Designing a nanobody against a MerR family transcriptional regulator

The target, a MerR family transcriptional regulator from Pseudomonadota (possibly a single domain): MENGNRLPQLAICILEEQTQVTLADLCHACAVHAERIIELVDIGLLEPRGREPARWRFSGASLQRARRALRLQRDIGVDLAGAALALELLDEIESLRARLRALGGE

The starting nanobody, numbered sequentially rather than by an antibody scheme: QVQLVESGGGSVQAGGSLRLSCVASGDIFSIFIMGWFRQAPGKEREGVAALDTDDGETYYADSVKGRFTVSLDNAKNTVYLQMNSLKPEDTALYYCAAAGSDPSSGSYNSSKVYWGQGTQVTVSA

The two are predicted to dock like this:
């Protein structure tokens, strides 16, 4: 029986642009309880489709954002607000780098 | 924008080996997963292998486990697919794919997938 910490098809499903990552899948992939993921949704860091947790569907980008947020909390010790701020700053850095490449690569 | 260029395809006899390469360029900072798909004539495209670029974790389709290995060279922005013990059933057009955040959608919770043009692998009996 395949009861590992990882679902072998999850990364492939992300590359196929499927939004079929459930709350249970995300909890398993991140090794956290649902309450932690619900907190990330409540503060707007994650934006699933669906009105209620049992019906939520997450994208691959949402999976990676959750993993990054949880790593920040574990490794640096920031609270949830700090993790959210750090990710917003990283998003801005990514945006600025993309703009810089567009200007320099014209 | 991310561009992906595959190479390393060719013809080989069953039991042989090939190594595919995929070089990524452009806005590669946004990429969080890279992988390989394949499409045989008359069949749908299927996932083969993938690699999480943050922590190096690898994933494989059941049909290739133990025979194929995906790896990443960060210095060259290149993902490889080492294919060993090749079978005629592995004959397909192999595509490199990458997923990253899509800030143009107005949300970093959205992803975009980029595709290469493909490289042919032919395995003869």
């Amino acid at each position: 029986m395949e009861n590992g910490n990882r679902l072998p098809q999850l990364a492939i499903c992300i590359l196929e642009e499927q939004t079929q990552v459930t709350l249970a899948d995300l909890c398993h992939a991140c090794a956290v309880h649902a309450e932690r993921i619900i907190e990330l949704v409540d503060i707007g860091l994650l934006e699933p489709r669906g009105r209620e947790p049992a019906r939520w569907r997450f994208s691959g980008a949402s999976l990676q954002r959750a993993r990054r947020a949880l790593r920040l909390q574990r490794d640096i010790g920031v609270d949830l607000a700090g993790a959210a701020l750090a990710l917003e700053l990283l998003d801005e850095i990514e945006s600025l780098r993309a703009r810089l490449r567009a200007l320099g690569g014209e | 924008q991310v561009q992906l260029v595959e190479s390393g395809g060719g013809s080989v006899q069953a039991g042989g080996s090939l190594r595919l390469s995929c070089v990524a360029s452009g806005d590669i900072f946004s990429i969080f997963i890279m992988g390989w798909f394949r499409q045989a004539p008359g069949k749908e495209r299927e996932g083969v292998a993938a690699l999480d670029t943050d922590d190096g974790e690898t994933y494989y389709a059941d049909s290739v486990k133990g025979r194929f290995t995906v790896s990443l060279d960060n210095a060259k922005n290149t993902v490889y697919l080492q294919m060993n013990s090749l079978k005629p059933e592995d004959t397909a057009l192999y595509y490199c794919a990458a997923a990253g955040s899509d800030p143009s959608s107005g949300s970093y919770n959205s992803s975009k997938v980029y595709w290469g043009q493909g490289t042919q692998v032919t395995v003869s009996a």

All structures and binding changes below were predicted by computation, not observed in experiments.

1. S30G/S101P is worth a look, because it was predicted to impair binding. The binder's Ser30 (CDR1) and Ser101 (CDR3) had only grazed the target's Glu94. Glycine loosens a backbone and proline restricts it, but the variant could not be placed reliably on the target, so the contacts offered no explanation.

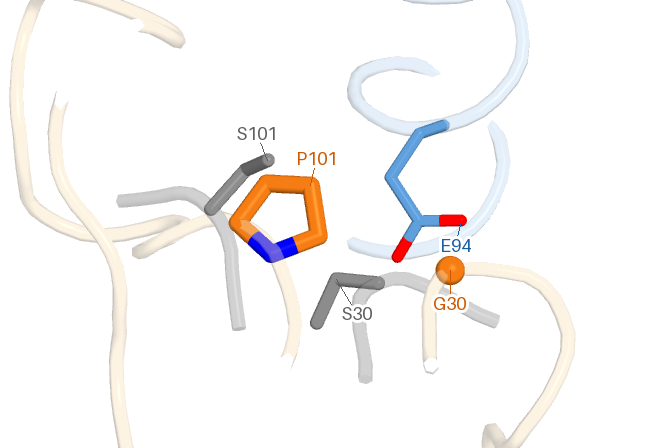
S30G/S101P near the target's Glu94, with old side chains in gray, new ones in orange and target residues in blue. Only one of the repeated predictions is pictured each time, with dashes for its possible hydrogen bonds; only those that persist from model to model count as bonds in the text.

2. Consider F29L/Y108L. Relative to the parent sequence, still the starting design, predicted affinity was much lower. Phe29 in CDR1 had rested against the target's Glu94 and Arg97, while Tyr108 in CDR3 had packed against its Asp91 and hydrogen-bonded to that residue's backbone. Leucine offers neither a broad ring nor a hydroxyl, which may have mattered, although no trustworthy complex emerged.

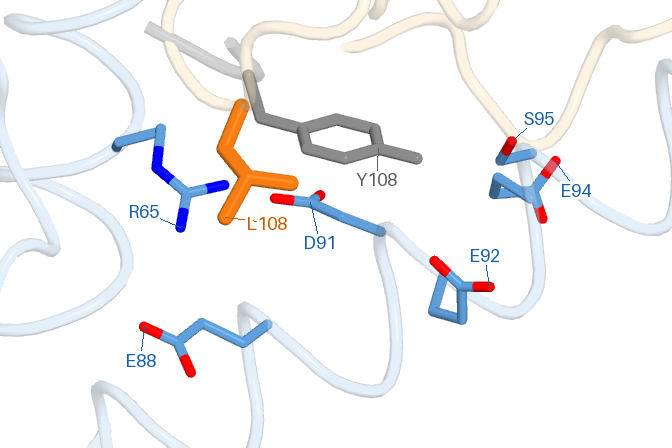
Y108L among the target's Arg65, Asp91 and Glu94.

3. Here D52F/Y59W, both in CDR2, greatly raised predicted binding. Asp52 had formed a salt bridge with the target's Arg67, whereas Phe52 nestled against Leu7, Ala11, Leu63 and Arg67. Tyr59 had covered the target's Pro8 and Ala11, while Trp59 spread over Pro8, Gln9 and Ile12. The binder's Ala50 also gained packing, and its Asp54 swapped the target's Arg68 for Arg67. Burying this largely nonpolar patch while keeping the arginine paired probably explained the gain. Both mutations were carried forward.

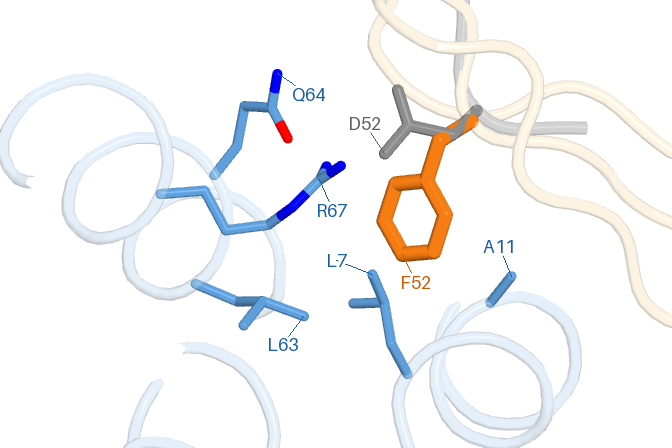
D52F beside the target's Leu7, Ala11, Leu63 and Arg67.

4. With F52I/W59Y, binding was expected to decrease relative to the new parent sequence. Ile52 only brushed the target's Ala11 and Arg67, giving up the phenylalanine's packing on Leu7 and Leu63. Tyr59 held the target's Pro8 and Ile12 but missed Gln9. Both smaller side chains seemed to leave the patch less well covered.

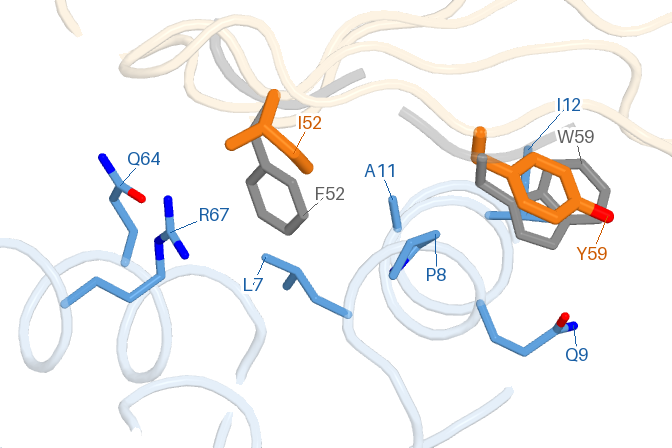
F52I/W59Y facing the target's Leu7, Pro8, Gln9, Ala11, Ile12 and Arg67.

5. T58M/S111Q deserves a look, as it improved modelled binding. Position 58 in CDR2 hardly touched the target's Pro8 as either threonine or methionine. In CDR3, Gln111 kept the serine's hydrogen bonds to the backbone of the target's Gly60 and Ala61 and added packing on Ser59. That longer polar reach was a plausible cause, though it was never tested alone. The pair joined the parent sequence.

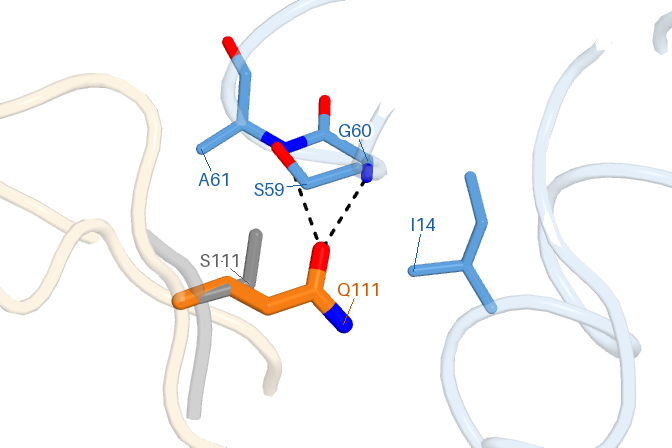
S111Q next to the target's Ser59, Gly60 and Ala61.

6. Take F52I/Q111W. Compared with the parent sequence, computed affinity fell sharply. Of the phenylalanine's target partners, Ile52 kept only Leu7. Trp111 packed against the target's Ile14, Gly60 and Ala61 but lacked the glutamine's backbone hydrogen bonds. The binder's Phe32 also moved off Gly60 and Ala61, suggesting that the bulky indole crowded it.

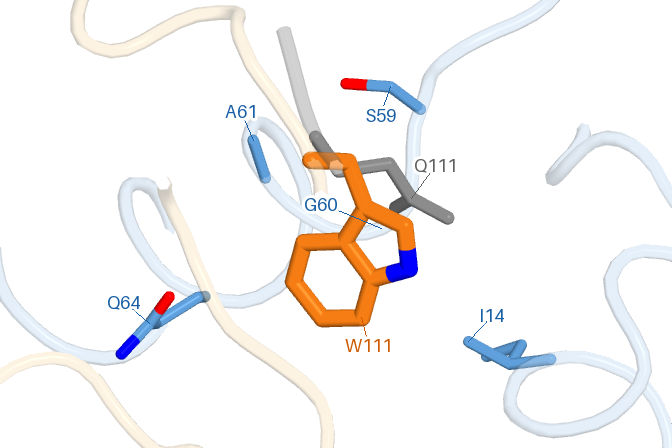
Q111W against the target's Ile14, Gly60 and Ala61.

7. Here D27E/N109P lowered predicted binding substantially. Asp27 in CDR1 had packed on the target's Ala98 and Arg101 and formed a salt bridge with the latter. Glu27 had the same charge but no lasting contact. Asn109 in CDR3 had hydrogen-bonded to the target's Ser59, Ser62 and the backbone of Leu45 and Glu47, while packing on Leu46 and Glu47. Proline, with neither a side-chain amide nor a backbone NH, merely leaned on Ala61.

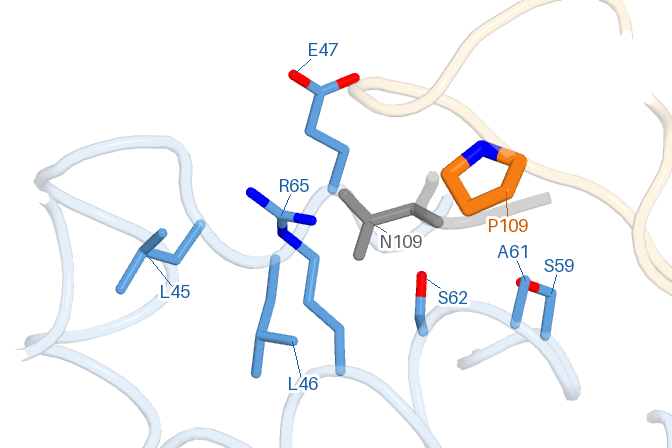
N109P amid the target's Leu45, Glu47, Ser59, Ala61 and Ser62.

8. Once F32D/F52D was introduced, binding was expected to drop far below that of the parent sequence. Phe32 in CDR1 had lain on the target's Gly60, Ala61 and Gln64. Asp32 instead hydrogen-bonded to Gln64 and paired with Arg67 and Arg68, while Asp52 traded nonpolar packing for the target's Arg67 and Arg71. The binder shifted and lost its hold on the target's Arg101. Exposed salt bridges compete with water, and these apparently could not replace the rings.

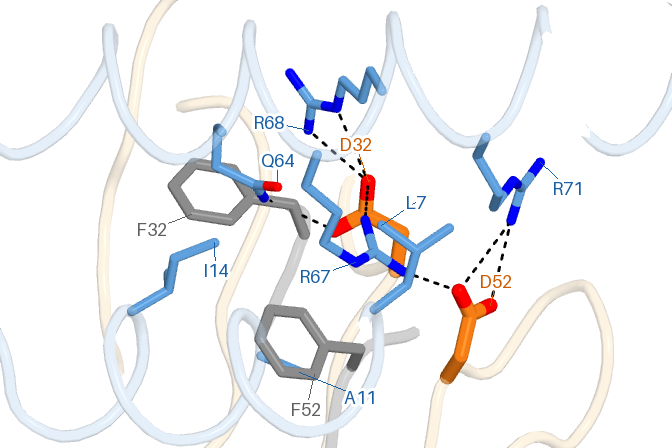
F32D/F52D near the target's Gln64, Arg67, Arg68 and Arg71.

9. A50G/F52W merits a look, since it severely impaired predicted binding. Ala50 in CDR2 had packed against the target's Ala11 and Ile12, and glycine made no stable contact. Trp52 touched the same residues as phenylalanine, but the binder's Trp59 slid from the target's Gln9 toward Ala11. A gap left by the missing methyl, an oversized ring, or both could have been responsible.

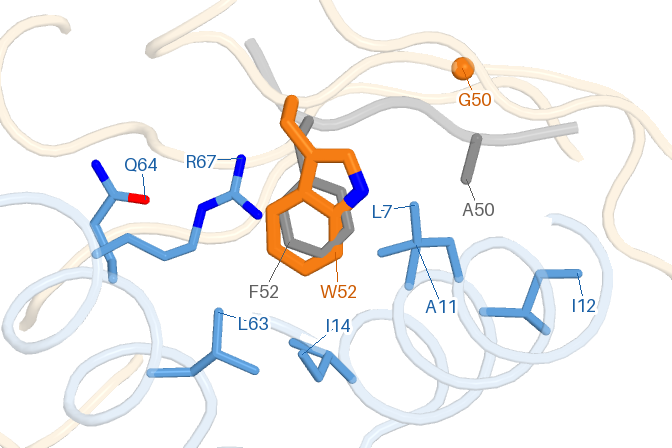
A50G/F52W by the target's Leu7, Ala11, Ile12, Leu63 and Arg67.

10. Consider S30G/G56S. Modelled affinity rose above that of the parent sequence. Position 30 still only skimmed the target's Glu94, and position 56 in CDR2 had no steady contact before or after. The gains came nearby: the binder's Asp55 packed on the target's Leu7, and its Glu57 lay against Pro8 and formed a salt bridge with Arg6. A subtle change in loop shape may have been at work. Both mutations were kept.

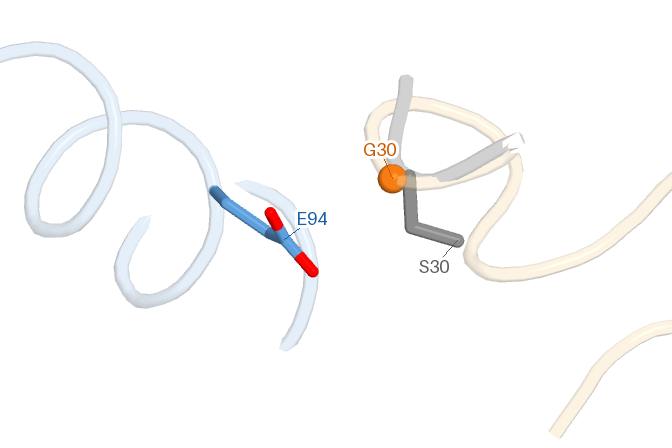
S30G near the target's Glu94.

11. Here D27Y/I33L lowered computed binding a great deal. Tyr27 packed on the target's Glu94 and Ala98, but could not replace the aspartate's salt bridge with Arg101. Leu33 in CDR1 met the target's Ala11, Ile14 and Leu15, just as isoleucine had. The lost charge pair was the more visible cause, although the binder's Phe29, Ala50 and Asp55 also lost some packing and leucine's different branching may have contributed.

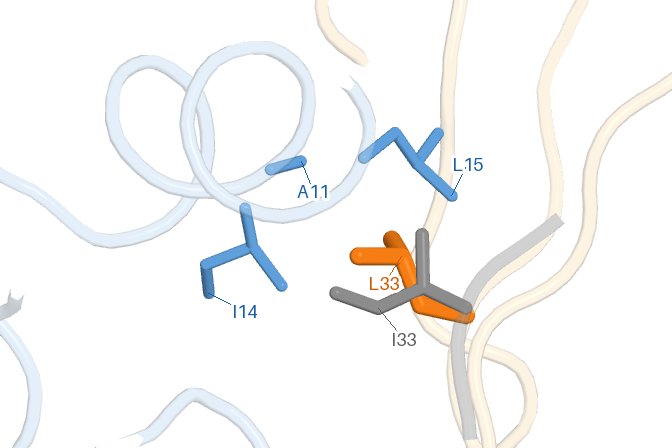
I33L against the target's Ala11, Ile14 and Leu15.

12. With G35S/Y108R, binding was expected to decrease from the parent sequence's level. Position 35 in CDR1 stayed at the fringe of the target's Leu15. Arg108 gave up the tyrosine's contacts with the target's Asp91 and Glu94 and paired with Glu88, but it also lay against the like-charged Arg65. The binder's neighboring Ser107 and Asn109 each lost a hydrogen bond, so the disturbance seemed to spread along CDR3.

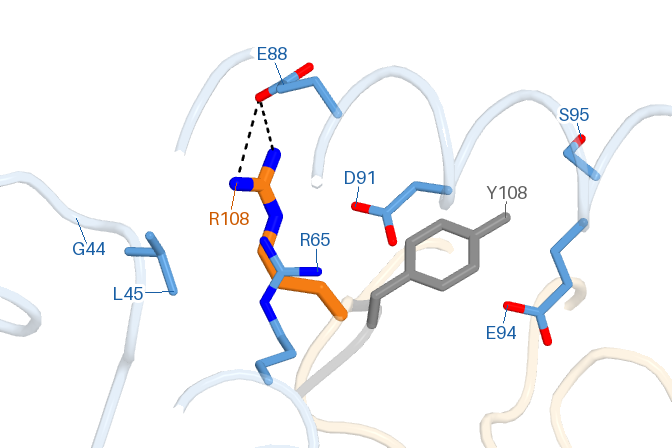
Y108R among the target's Arg65, Glu88, Asp91 and Glu94.

13. G26E/D55F is worth examining, because it was predicted to weaken binding greatly. Glu26 in CDR1, like the glycine before it, scarcely reached the target's Arg101, and the adjacent Asp27 lost its salt bridge there. Phe55 packed on the target's Leu7 and Arg67 but sacrificed the aspartate's charge pairing with Arg67. Two target arginines thus lost acidic partners, a likely cost that the added packing did not offset.

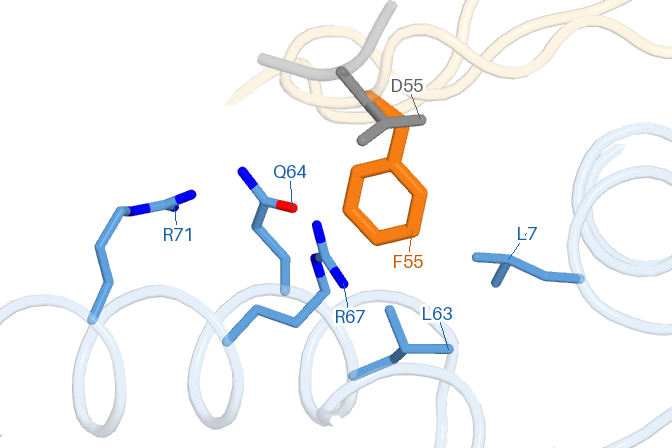
D55F beside the target's Leu7 and Arg67.

14. Next consider G26L/N109G. Predicted affinity was far lower than for the parent sequence. Leu26 made little contact with the target's Arg101, and the binder's Asp27 again lost that salt bridge, hinting that a side chain at 26 unsettled the loop. Gly109 retained only its backbone hydrogen bond to the target's Ser59, shedding the rest of the asparagine's network.

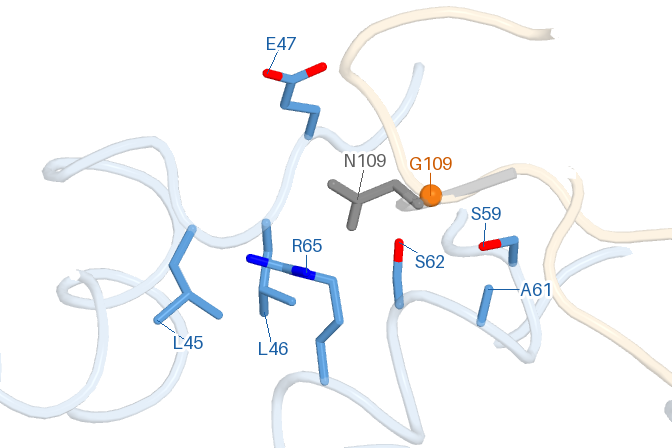
N109G amid the target's Leu45, Leu46, Glu47, Ser59 and Ser62.

15. Here F52H/E57L cut modelled binding sharply. The smaller, more polar His52 hydrogen-bonded to the backbone of the target's Leu7 and still packed on Leu7 and Ala11, but no longer on Leu63 or Arg67. Leu57 touched the target's Leu7 and Pro8 while forfeiting the glutamate's salt bridge with Arg6. Each position probably received chemistry better suited to the other.

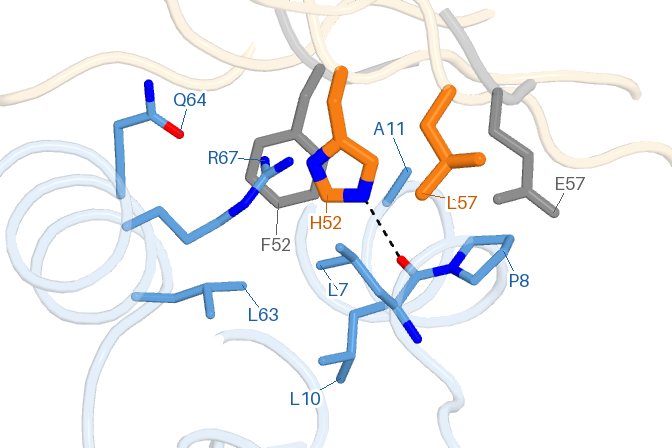
F52H/E57L facing the target's Leu7, Pro8, Ala11, Leu63 and Arg67.

16. Once F29R/F32Y was made, binding was expected to fall relative to the parent sequence. Phe29 had packed on the target's Ile93, Glu94 and Arg97. Arg29 paired with Glu94 but brought positive charge close to Arg97 and Arg101. Tyr32 preserved the phenylalanine's packing and added a hydrogen bond to the backbone of the target's Ala61, making Arg29 the likelier liability.

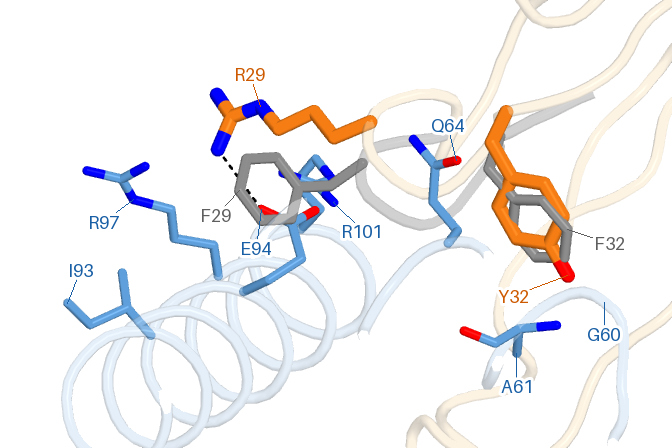
F29R/F32Y with the target's Ala61, Gln64, Glu94, Arg97 and Arg101.

17. D27W/G35N deserves attention, as it badly impaired computed binding. Trp27 found no lasting partner in place of the target's Ala98 and Arg101, while Asn35 pressed on the target's Leu15, which glycine had barely reached. The binder repositioned, and its Phe29 left the target's Ile93, Glu94 and Arg97. Either the missing salt bridge or the added bulk might have driven the move.

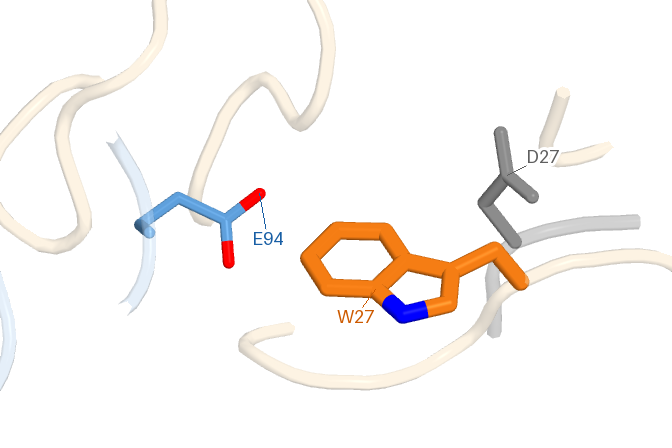
D27W near the target's Glu94, with the old binder overlaid on the new pose.

18. Take W59Y/S101P. Against the parent sequence, predicted affinity was greatly reduced. Tyr59 still covered the target's Pro8, Gln9 and Ile12 but lacked the hydrogen bond that tryptophan made to Gln9. Pro101 could not reproduce the hydrogen bond that serine by then made to the target's Glu94. The binder's Glu57 also let go of the target's Arg6, so several polar losses may have added up.

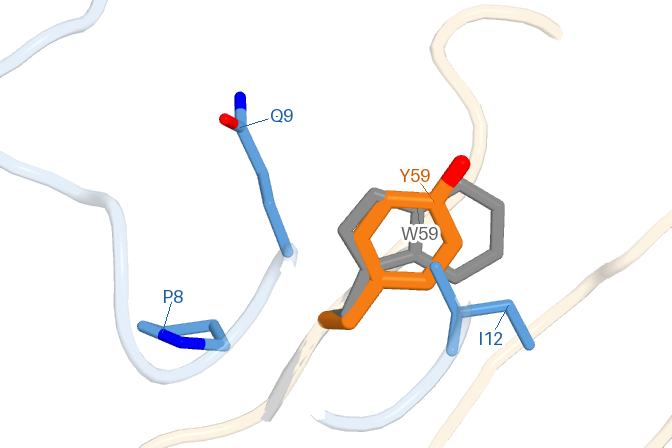
W59Y over the target's Pro8, Gln9 and Ile12.

19. Here W59Y/N109D lowered predicted binding by a wide margin. Tyr59 again lost the hydrogen bond to the target's Gln9, and the Glu57 salt bridge went too. Asp109 kept only the backbone bond to the target's Ser59, while the binder's Ser107 and Tyr108 lost hydrogen bonds as well. Aspartate resembles asparagine in shape, but its side chain cannot donate to backbone carbonyls and was probably repelled by the target's Glu47.

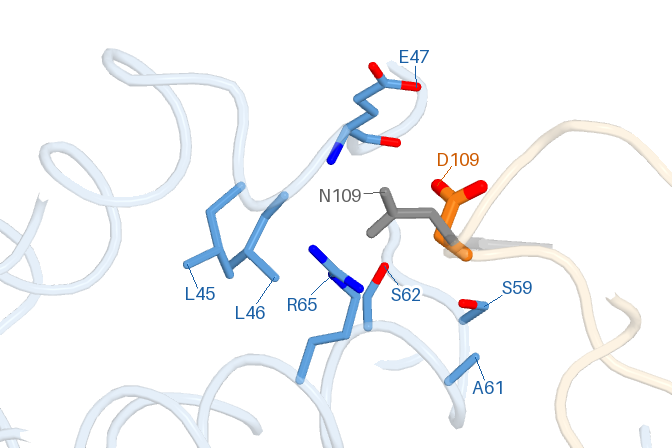
N109D amid the target's Leu45, Glu47, Ser59 and Ser62.

The best design overall was variant 10, carrying S30G/D52F/G56S/T58M/Y59W/S111Q. It had a confidently modelled interface and was predicted to bind far better than the starting nanobody.

Its sequence: QVQLVESGGGSVQAGGSLRLSCVASGDIFGIFIMGWFRQAPGKEREGVAALFTDDSEMWYADSVKGRFTVSLDNAKNTVYLQMNSLKPEDTALYYCAAAGSDPSSGSYNSQKVYWGQGTQVTVSA

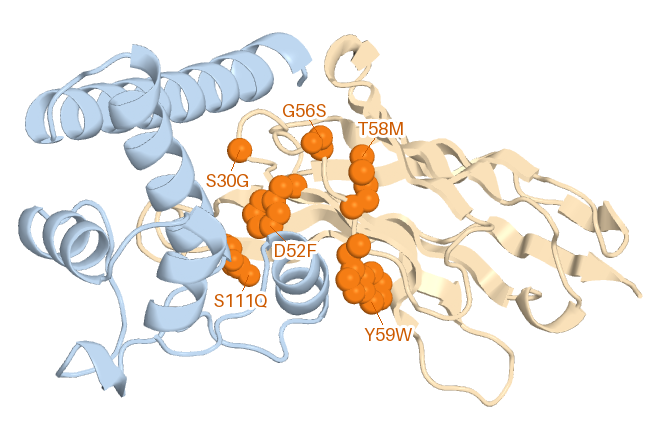
The final complex, with the target in pale blue, the binder in pale orange and side chains that differ from the start as orange spheres.

Because mutations came in pairs, the preferences at individual positions remain inferences. The predictions favored aromatic cover for the target's nonpolar patch around Leu7, Pro8, Ala11, Ile12 and Leu63, supplied by the binder's Phe52 and Trp59 and supported by Ala50 and Ile33. Elsewhere they favored rings at binder positions 29, 32 and 108.

Around that packing, the predictions favored acidic side chains facing the target's arginines: the binder's Asp27 for Arg101, Asp54 and Asp55 for Arg67 (with Asp54 also reaching Arg71), and Glu57 for Arg6. In CDR3 they favored neutral hydrogen-bonding residues, with the binder's Ser101, Asn109 and Gln111 meeting the target's Glu94, its Leu45 to Glu47 loop and its Ser59 to Ser62 stretch.

The predictions argued against trading the binder's rings for charges or smaller side chains, placing arginine near the target's own arginines, and putting proline at 101 or 109. Variants that replaced Gly26, Asp27 or Asn109 all fared much worse, even with look-alikes such as glutamate for aspartate or aspartate for asparagine.